Engineer: The target is Glyoxalase-related protein domain-containing protein: MTQIPSRDVLKAQAKRLRADMKEKGTEMTHAASLETVAHQWGMRDWNTLAAKADVSEIQWYPGQRVSGRYLGHKFDGIIKAARLASSGFWSLTVRFDEAVDVVESQLFTSLRQQINTTVNAQGVSPQKTSDGQPHMVLNTP

The starting minibinder is: DNYENYKEIHYILKPKGVSSKEKSLFLKVIMRAEQEGDKLPITMTVYLMSGKYLKTFSFTAKAKIEKAGEVMDQGIEDHSEELLKLVKENN

In silico complex, binder last:
Amino acid sequence: MTQIPSRDVLKAQAKRLRADMKEKGTEMTHAASLETVAHQWGMRDWNTLAAKADVSEIQWYPGQRVSGRYLGHKFDGIIKAARLASSGFWSLTVRFDEAVDVVESQLFTSLRQQINTTVNAQGVSPQKTSDGQPHMVLNTP
Amino acid sequence: DNYENYKEIHYILKPKGVSSKEKSLFLKVIMRAEQEGDKLPITMTVYLMSGKYLKTFSFTAKAKIEKAGEVMDQGIEDHSEELLKLVKENN
């Protein structure tokens, strides 16, 4: 469970915290509210949380054009479906512009035109090849 | 939220020994794992590249859904002679 909300969402959390504390009679600086939010998310300080949120700000959505590598093959394609699971991983359906991943059989050469894959917020699969490369690596948009 | 129990894979199958790309088949493969056990129901719908529907195959593999790629490699091989017949009948 490593999904961190965007910087804007985190700032909104800090603003609500500050407003709630003021209503209860406790004044809190903007900086203090940001640091408190960072601690609530298990981070050392706001700069650490914000840096992770900036990397996590990439959101995957249907209709989004993407590029990257799938099992070592370069591709361009489109996200057909995207779902953020409770685990913090994204389940993506990706349709390639040109089919990839050639598998030979007795009577056919088979190519994959569309696949389901699991990625983190940075577009990297947790599954890896035997030489340590992720199955899917999406380029940053 | 059943994303872990569902896979959809689209294939282009090119017959070996035939040079024409219009002889390829398009396969839409849907797998939905049962909530328990190791049964994996599979629907394999076959089209011409034009989009013309040809046939639907339904079968069940004894595997968990994380083996979807391997299961379909075998499923295509198991049906390869009938798939080639469809190519020949619809040229």
């Amino acid at each position: 469970m490593t999904q961190i909300p965007s910087r804007d969402v985190l700032k909104a959390q800090a603003k609500r915290l500050r407003a709630d504390m003021k209503e209860k009679g406790t004044e809190m600086t903007h900086a203090a509210s940001l640091e408190t939010v960072a601690h609530q998310w298990g981070m050392r300080d706001w700069n650490t949380l914000a840096a992770k949120a900036d990397v996590s700000e990439i959101q995957w959505y249907p209709g989004q054009r993407v590029s990257g590598r799938y099992l070592g093959h370069k591709f361009d394609g489109i996200i057909k479906a995207a779902r953020l699971a409770s685990s913090g991983f994204w389940s993506l359906t990706v349709r390639f512009d040109e089919a990839v991943d050639v598998v030979e059989s007795q009577l056919f050469t088979s190519l994959r035109q569309q696949i389901n894959t699991t990625v983190n917020a940075q577009g990297v699969s947790p599954q890896k090849t035997s030489d340590g490369q992720p199955h899917m690596v999406l380029n940053t948009p | 939220d059943n994303y872990e129990n569902y896979k959809e894979i689209h294939y282009i199958l090119k017959p070996k020994g035939v040079s024409s790309k219009e002889k390829s088949l398009f396969l839409k493969v849907i797998m939905r794992a049962e909530q328990e056990g190791d049964k994996l129901p599979i629907t394999m719908t076959v089209y011409l590249m034009s989009g013309k529907y040809l046939k639907t195959f339904s079968f069940t593999a004894k595997a968990k859904i994380e083996k979807a790629g391997e299961v379909m490699d075998q499923g295509i091989e198991d049906h390869s002679e009938e798939l080639l017949k469809l190519v020949k009948e619809n040229n």

All structures and outcomes here come from computer predictions, not measurements.

Would you expect Y3L/L13A to loosen this binder's hold on the target?

Analyst: No, the predicted hold tightens greatly. In the binder's opening loop, Y3 lies against target R83, A85 and S91, whereas leucine finds no lasting partner. On the first strand, A13 keeps L13's contact with target F108 but loses S110. Binder I9 and I12 gain contacts with target I115 and Q113, so a smaller residue may let the strand settle closer, though this variant cannot separate the substitutions. It becomes the baseline.

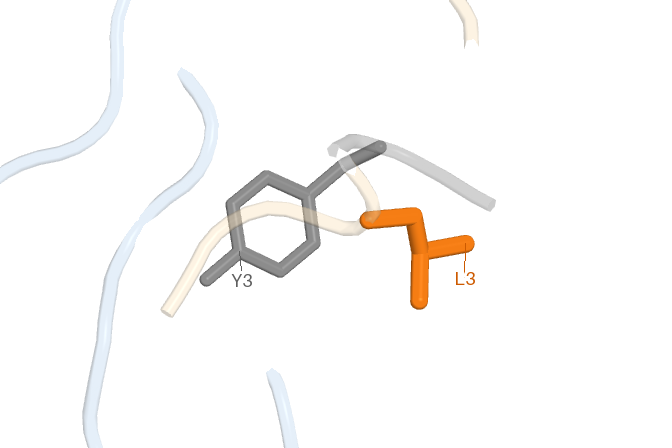
Overlay of Y3L, with the old side chain gray and the new one orange; target residues, blue in these close-ups, are too distant to appear. Throughout, dashed lines are the polar contacts of just the one model drawn; the text follows the consensus of the predictions, so the two can differ.

Engineer: Quick sanity check on Y6S/K16S: gain, loss, or wash?

Analyst: A large predicted loss. K16, just past the first strand, forms a salt bridge with target E104, hydrogen-bonds to the S105 and L107 backbone, and rests against L107 and F108. Serine keeps none of this, and S6 loses Y6's faint contact with target N116. The binder shifts, and either substitution could be responsible.

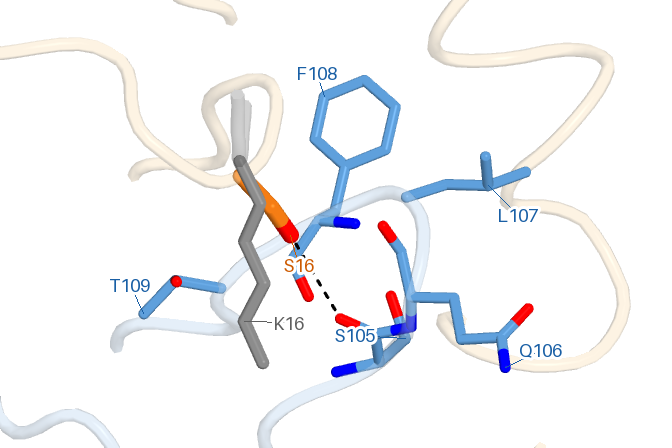
Overlay of K16S beside target residues S105 to T109.

Engineer: Does the K28Y variant retain less affinity than the baseline?

Analyst: Yes, much less is predicted. K28, on the second strand, has no stable target contact. The binder docks differently with tyrosine, which meets target A51, D54, V55 and I58 and hydrogen-bonds to D54. Those contacts apparently don't compensate for leaving the earlier arrangement.

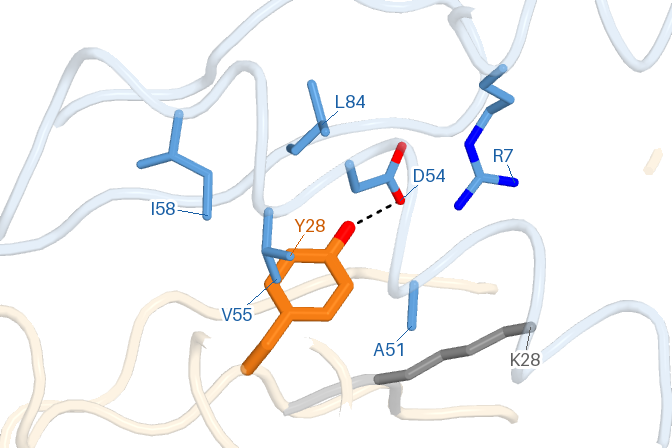
Overlay of K28Y with target A51, D54, V55 and I58.

Engineer: Would Y6T bind better or worse than the baseline?

Analyst: Far worse, in the prediction. Both residues only graze target N116 from the first strand, so the contacts don't explain it.

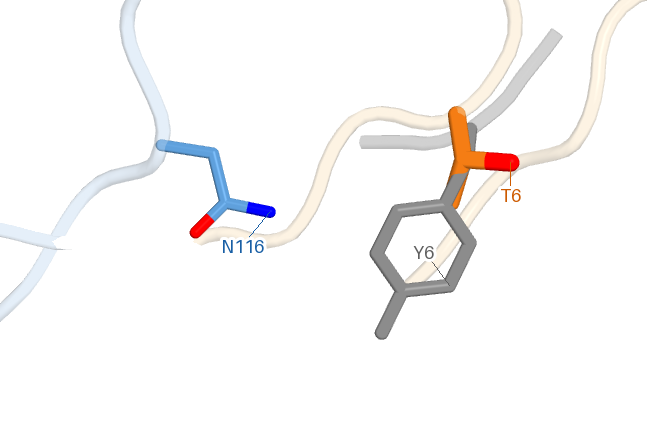
Y6T beside target N116.

Engineer: Would you expect N2R/K16A to loosen the hold?

Analyst: Yes, the modelled hold loosens sharply. Neither residue at loop position 2 engages the target. A16 keeps the backbone bond and contact with target L107 but loses E104, S105 and F108. The missing long, charged side chain is a plausible cause, though N2R may contribute.

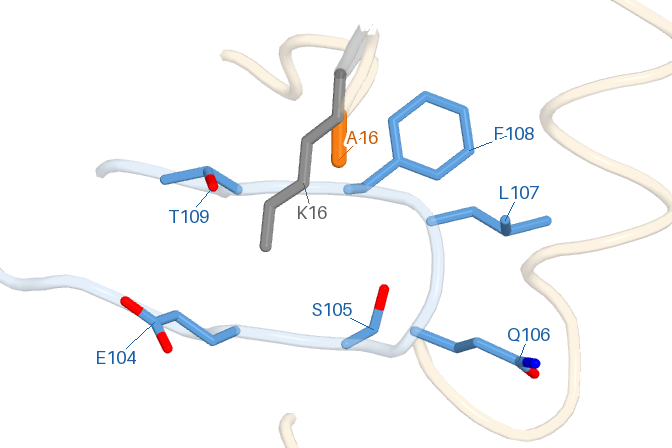
K16A against target residues E104 to T109.

Engineer: Quick check on D1F: gain, loss, or wash?

Analyst: A heavy computed loss, with no reliable placement of the binder. D1, at the chain's tip, has no persistent target contact to lose, so the cause is unclear.

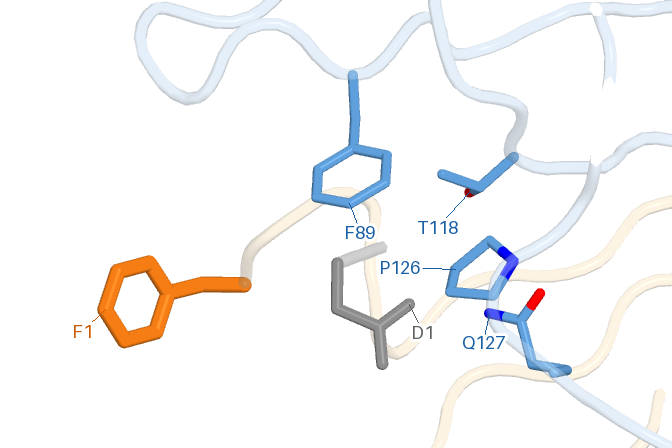
Overlay of D1F near target F89, T118, P126 and Q127.

Engineer: Does K16E retain less affinity than the baseline?

Analyst: Yes, far less is expected, and the docking becomes uncertain. Glutamate puts a negative charge where lysine pairs with target E104, probably turning attraction into repulsion.

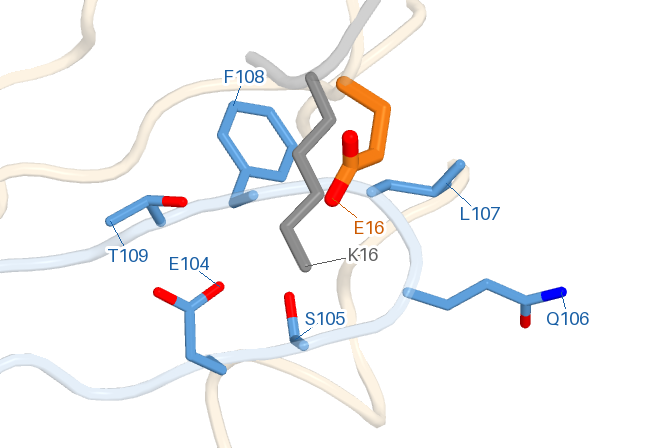
Overlay of K16E beside target residues E104 to T109.

Engineer: Would L25F bind better or worse?

Analyst: Much worse, by prediction, with no dependable binding arrangement. L25 touches target F108 from a binder loop, and a larger, rigid ring may not fit there.

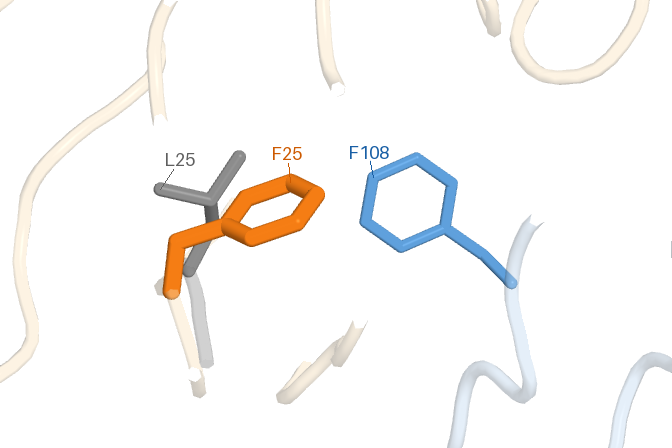
Overlay of L25F next to target F108.

Engineer: Would you expect I12E/K16W to loosen the hold?

Analyst: Yes, the predicted hold weakens greatly, and no convincing complex emerges. In the baseline, I12 on the first strand bonds to target L111's backbone and lies against Q113. Glutamate brings charge to that spot, while tryptophan cannot form K16's salt bridge. Either could be to blame.

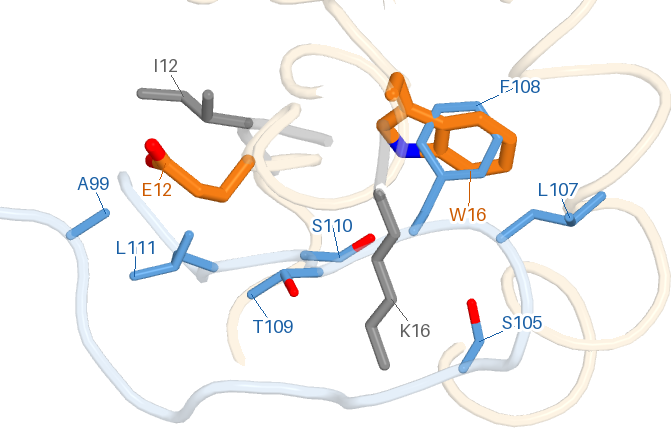
Overlay of I12E/K16W with target A99, S105 and L107 to L111.

Engineer: And E8N: gain, loss, or wash?

Analyst: A large modelled loss. Both residues hydrogen-bond to target N116 through the first strand's backbone, so the contacts offer no clear explanation.

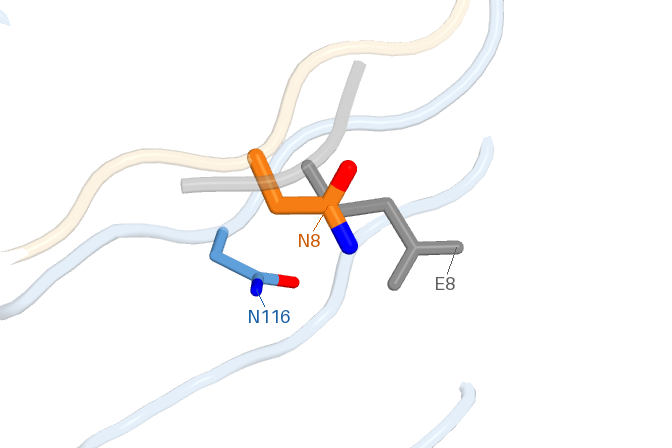
E8N beside target N116.

Engineer: Does L3Y retain less affinity than the baseline?

Analyst: No, it is predicted to hold more. Where leucine has no partner, the restored tyrosine reaches target Q127. Binder E4 also gains a hydrogen bond to target N116, and binder L27 meets target F108. This becomes the baseline. Its only difference from the start is L13A, so that substitution accounts for the earlier improvement.

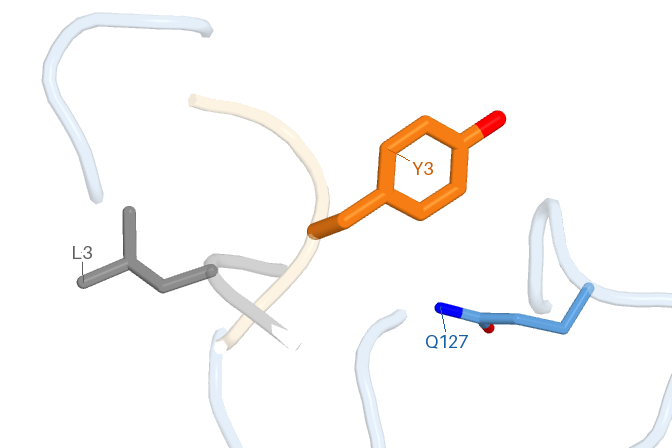
L3Y next to target Q127.

Engineer: Would E77T/E81L bind better or worse?

Analyst: Neither; predicted binding is about the same. On the binder's helix, T77 keeps contact with target S105 but loses E77's hydrogen bond to the Q106 backbone. L81 touches target L107, as E81 does. New contacts from binder Y11 and I76 to target L111 and S110 may offset the lost bond. The baseline stays.

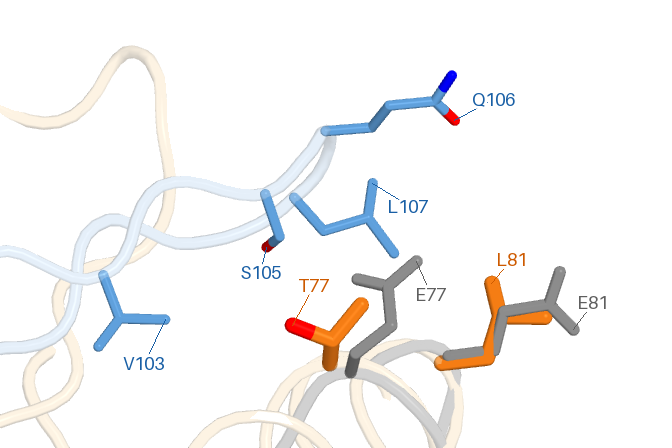
E77T/E81L facing target V103, S105, Q106 and L107.

Engineer: Would you expect K7E to loosen the hold?

Analyst: Yes, the computed hold loosens considerably. K7, on the first strand, only brushes target N116, and glutamate brushes N116 and Y70. However, binder E4, Y6 and E8 all lose hydrogen bonds to N116, suggesting that the charge reversal unsettles this end of the strand.

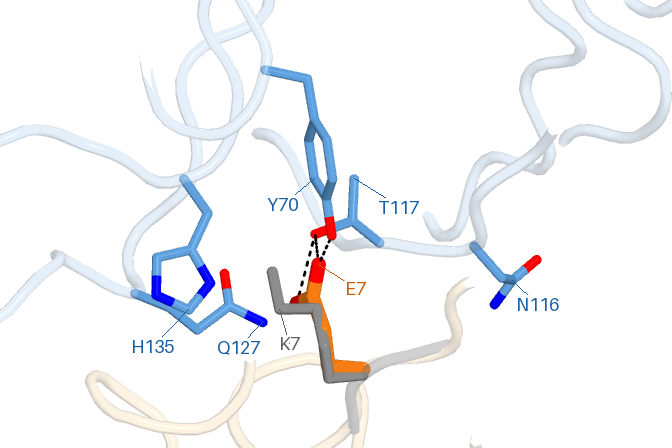
Overlay of K7E with target Y70, N116, T117, Q127 and H135.

Engineer: Quick check on K28Y in the current baseline: gain, loss, or wash?

Analyst: A predicted gain. Where lysine has no partner, tyrosine now hydrogen-bonds to target R95 and lies against Q113, a pairing that suits its ring and hydroxyl. Binder E4 loses its bond to target N116. This variant differs from the earlier K28Y only by having Y3 instead of L3, which may help keep the binder at this site. It becomes the baseline.

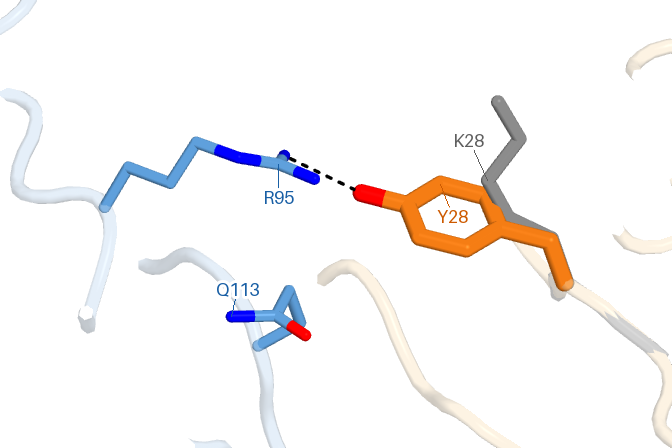
K28Y with target R95 and Q113.

Engineer: Does K16Y retain less affinity than the baseline?

Analyst: Yes, far less in the prediction. The binder sits differently, and tyrosine keeps none of lysine's contacts with target E104, S105, L107 or F108. A ring seems unable to replace a flexible chain with a positive tip.

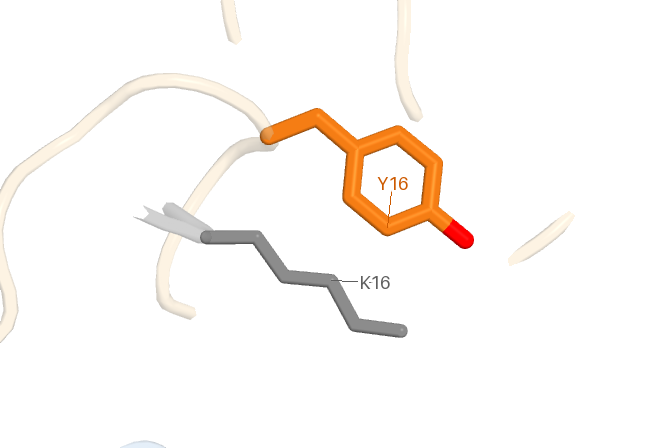
Overlay of K16Y, with no target residue near enough to draw.

Engineer: Would E4D/I76E bind better or worse?

Analyst: Far worse, as modelled, and the binder's position is uncertain. E4, in the opening loop, hydrogen-bonds to target S91, which the shorter aspartate might not reach. I76, on the helix, skims target S105 and S110, where added charge might be unwelcome. Their effects can't be separated.

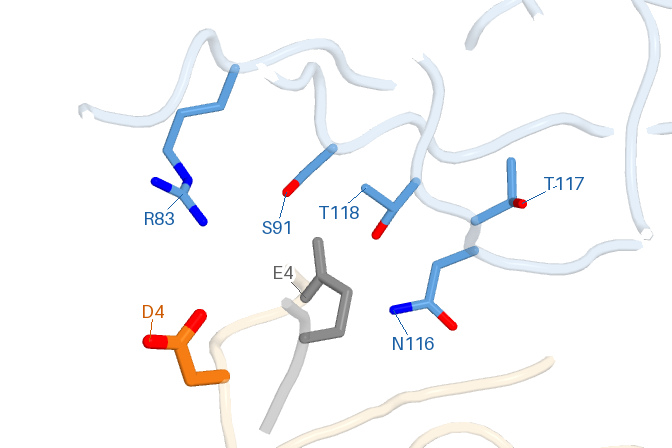
Overlay of E4D near target R83, S91 and N116 to T118.

Engineer: Would you expect L84M to loosen the hold?

Analyst: No, the predicted hold is essentially unchanged. Methionine, also hydrophobic, meets target L107 and F108 from the helix as leucine does, although binder E81 loses contact with L107. The baseline stays.

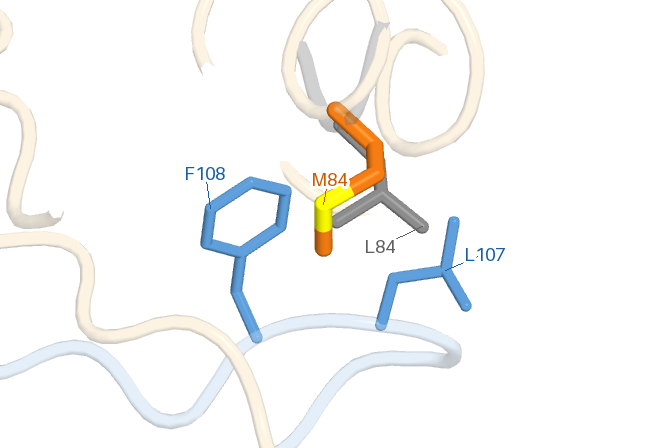
L84M against target L107 and F108.

Engineer: Which design comes out best overall?

Analyst: The starting binder with L13A/K28Y, which has a confidently modelled interface and far better predicted binding than the start: DNYENYKEIHYIAKPKGVSSKEKSLFLYVIMRAEQEGDKLPITMTVYLMSGKYLKTFSFTAKAKIEKAGEVMDQGIEDHSEELLKLVKENN

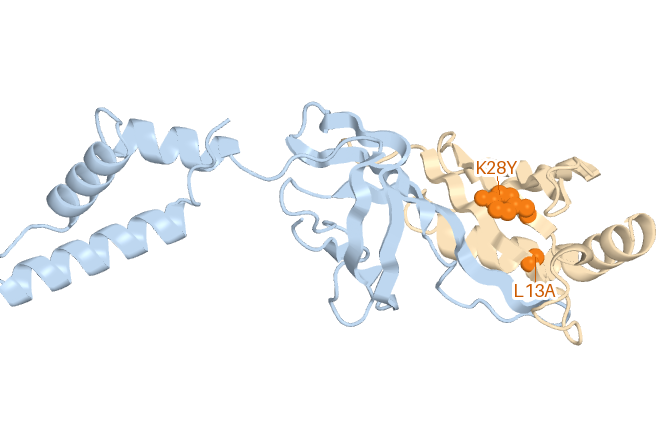
The final complex, with the target pale blue, the binder pale orange and the L13A/K28Y side chains as orange spheres.

Engineer: What does this target want from a binder?

Analyst: The predictions favor a strand, binder residues 6 to 14, hydrogen-bonded along target T109 to N116, with alanine preferred to leucine at 13. Just beyond it they favor lysine at 16, which pairs with target E104 and lies along L107 and F108. Every variant replacing that lysine fares far worse.

Target F108 is surrounded by mostly hydrophobic binder residues, including A13, P15, L27, L83, L84 and V87, and methionine also serves at 84. Tyrosine is favored at 3, where it finally rests against target F89, T118 and P126. With Y3 present, tyrosine also helps at 28, reaching target R95 and Q113. Helix positions 77 and 81 tolerate the paired change tried.

The predictions disfavor negative charge at 7 or 16 and phenylalanine at 1 or 25. They also favor keeping Y6 and E8, although the contacts don't show why those side chains matter.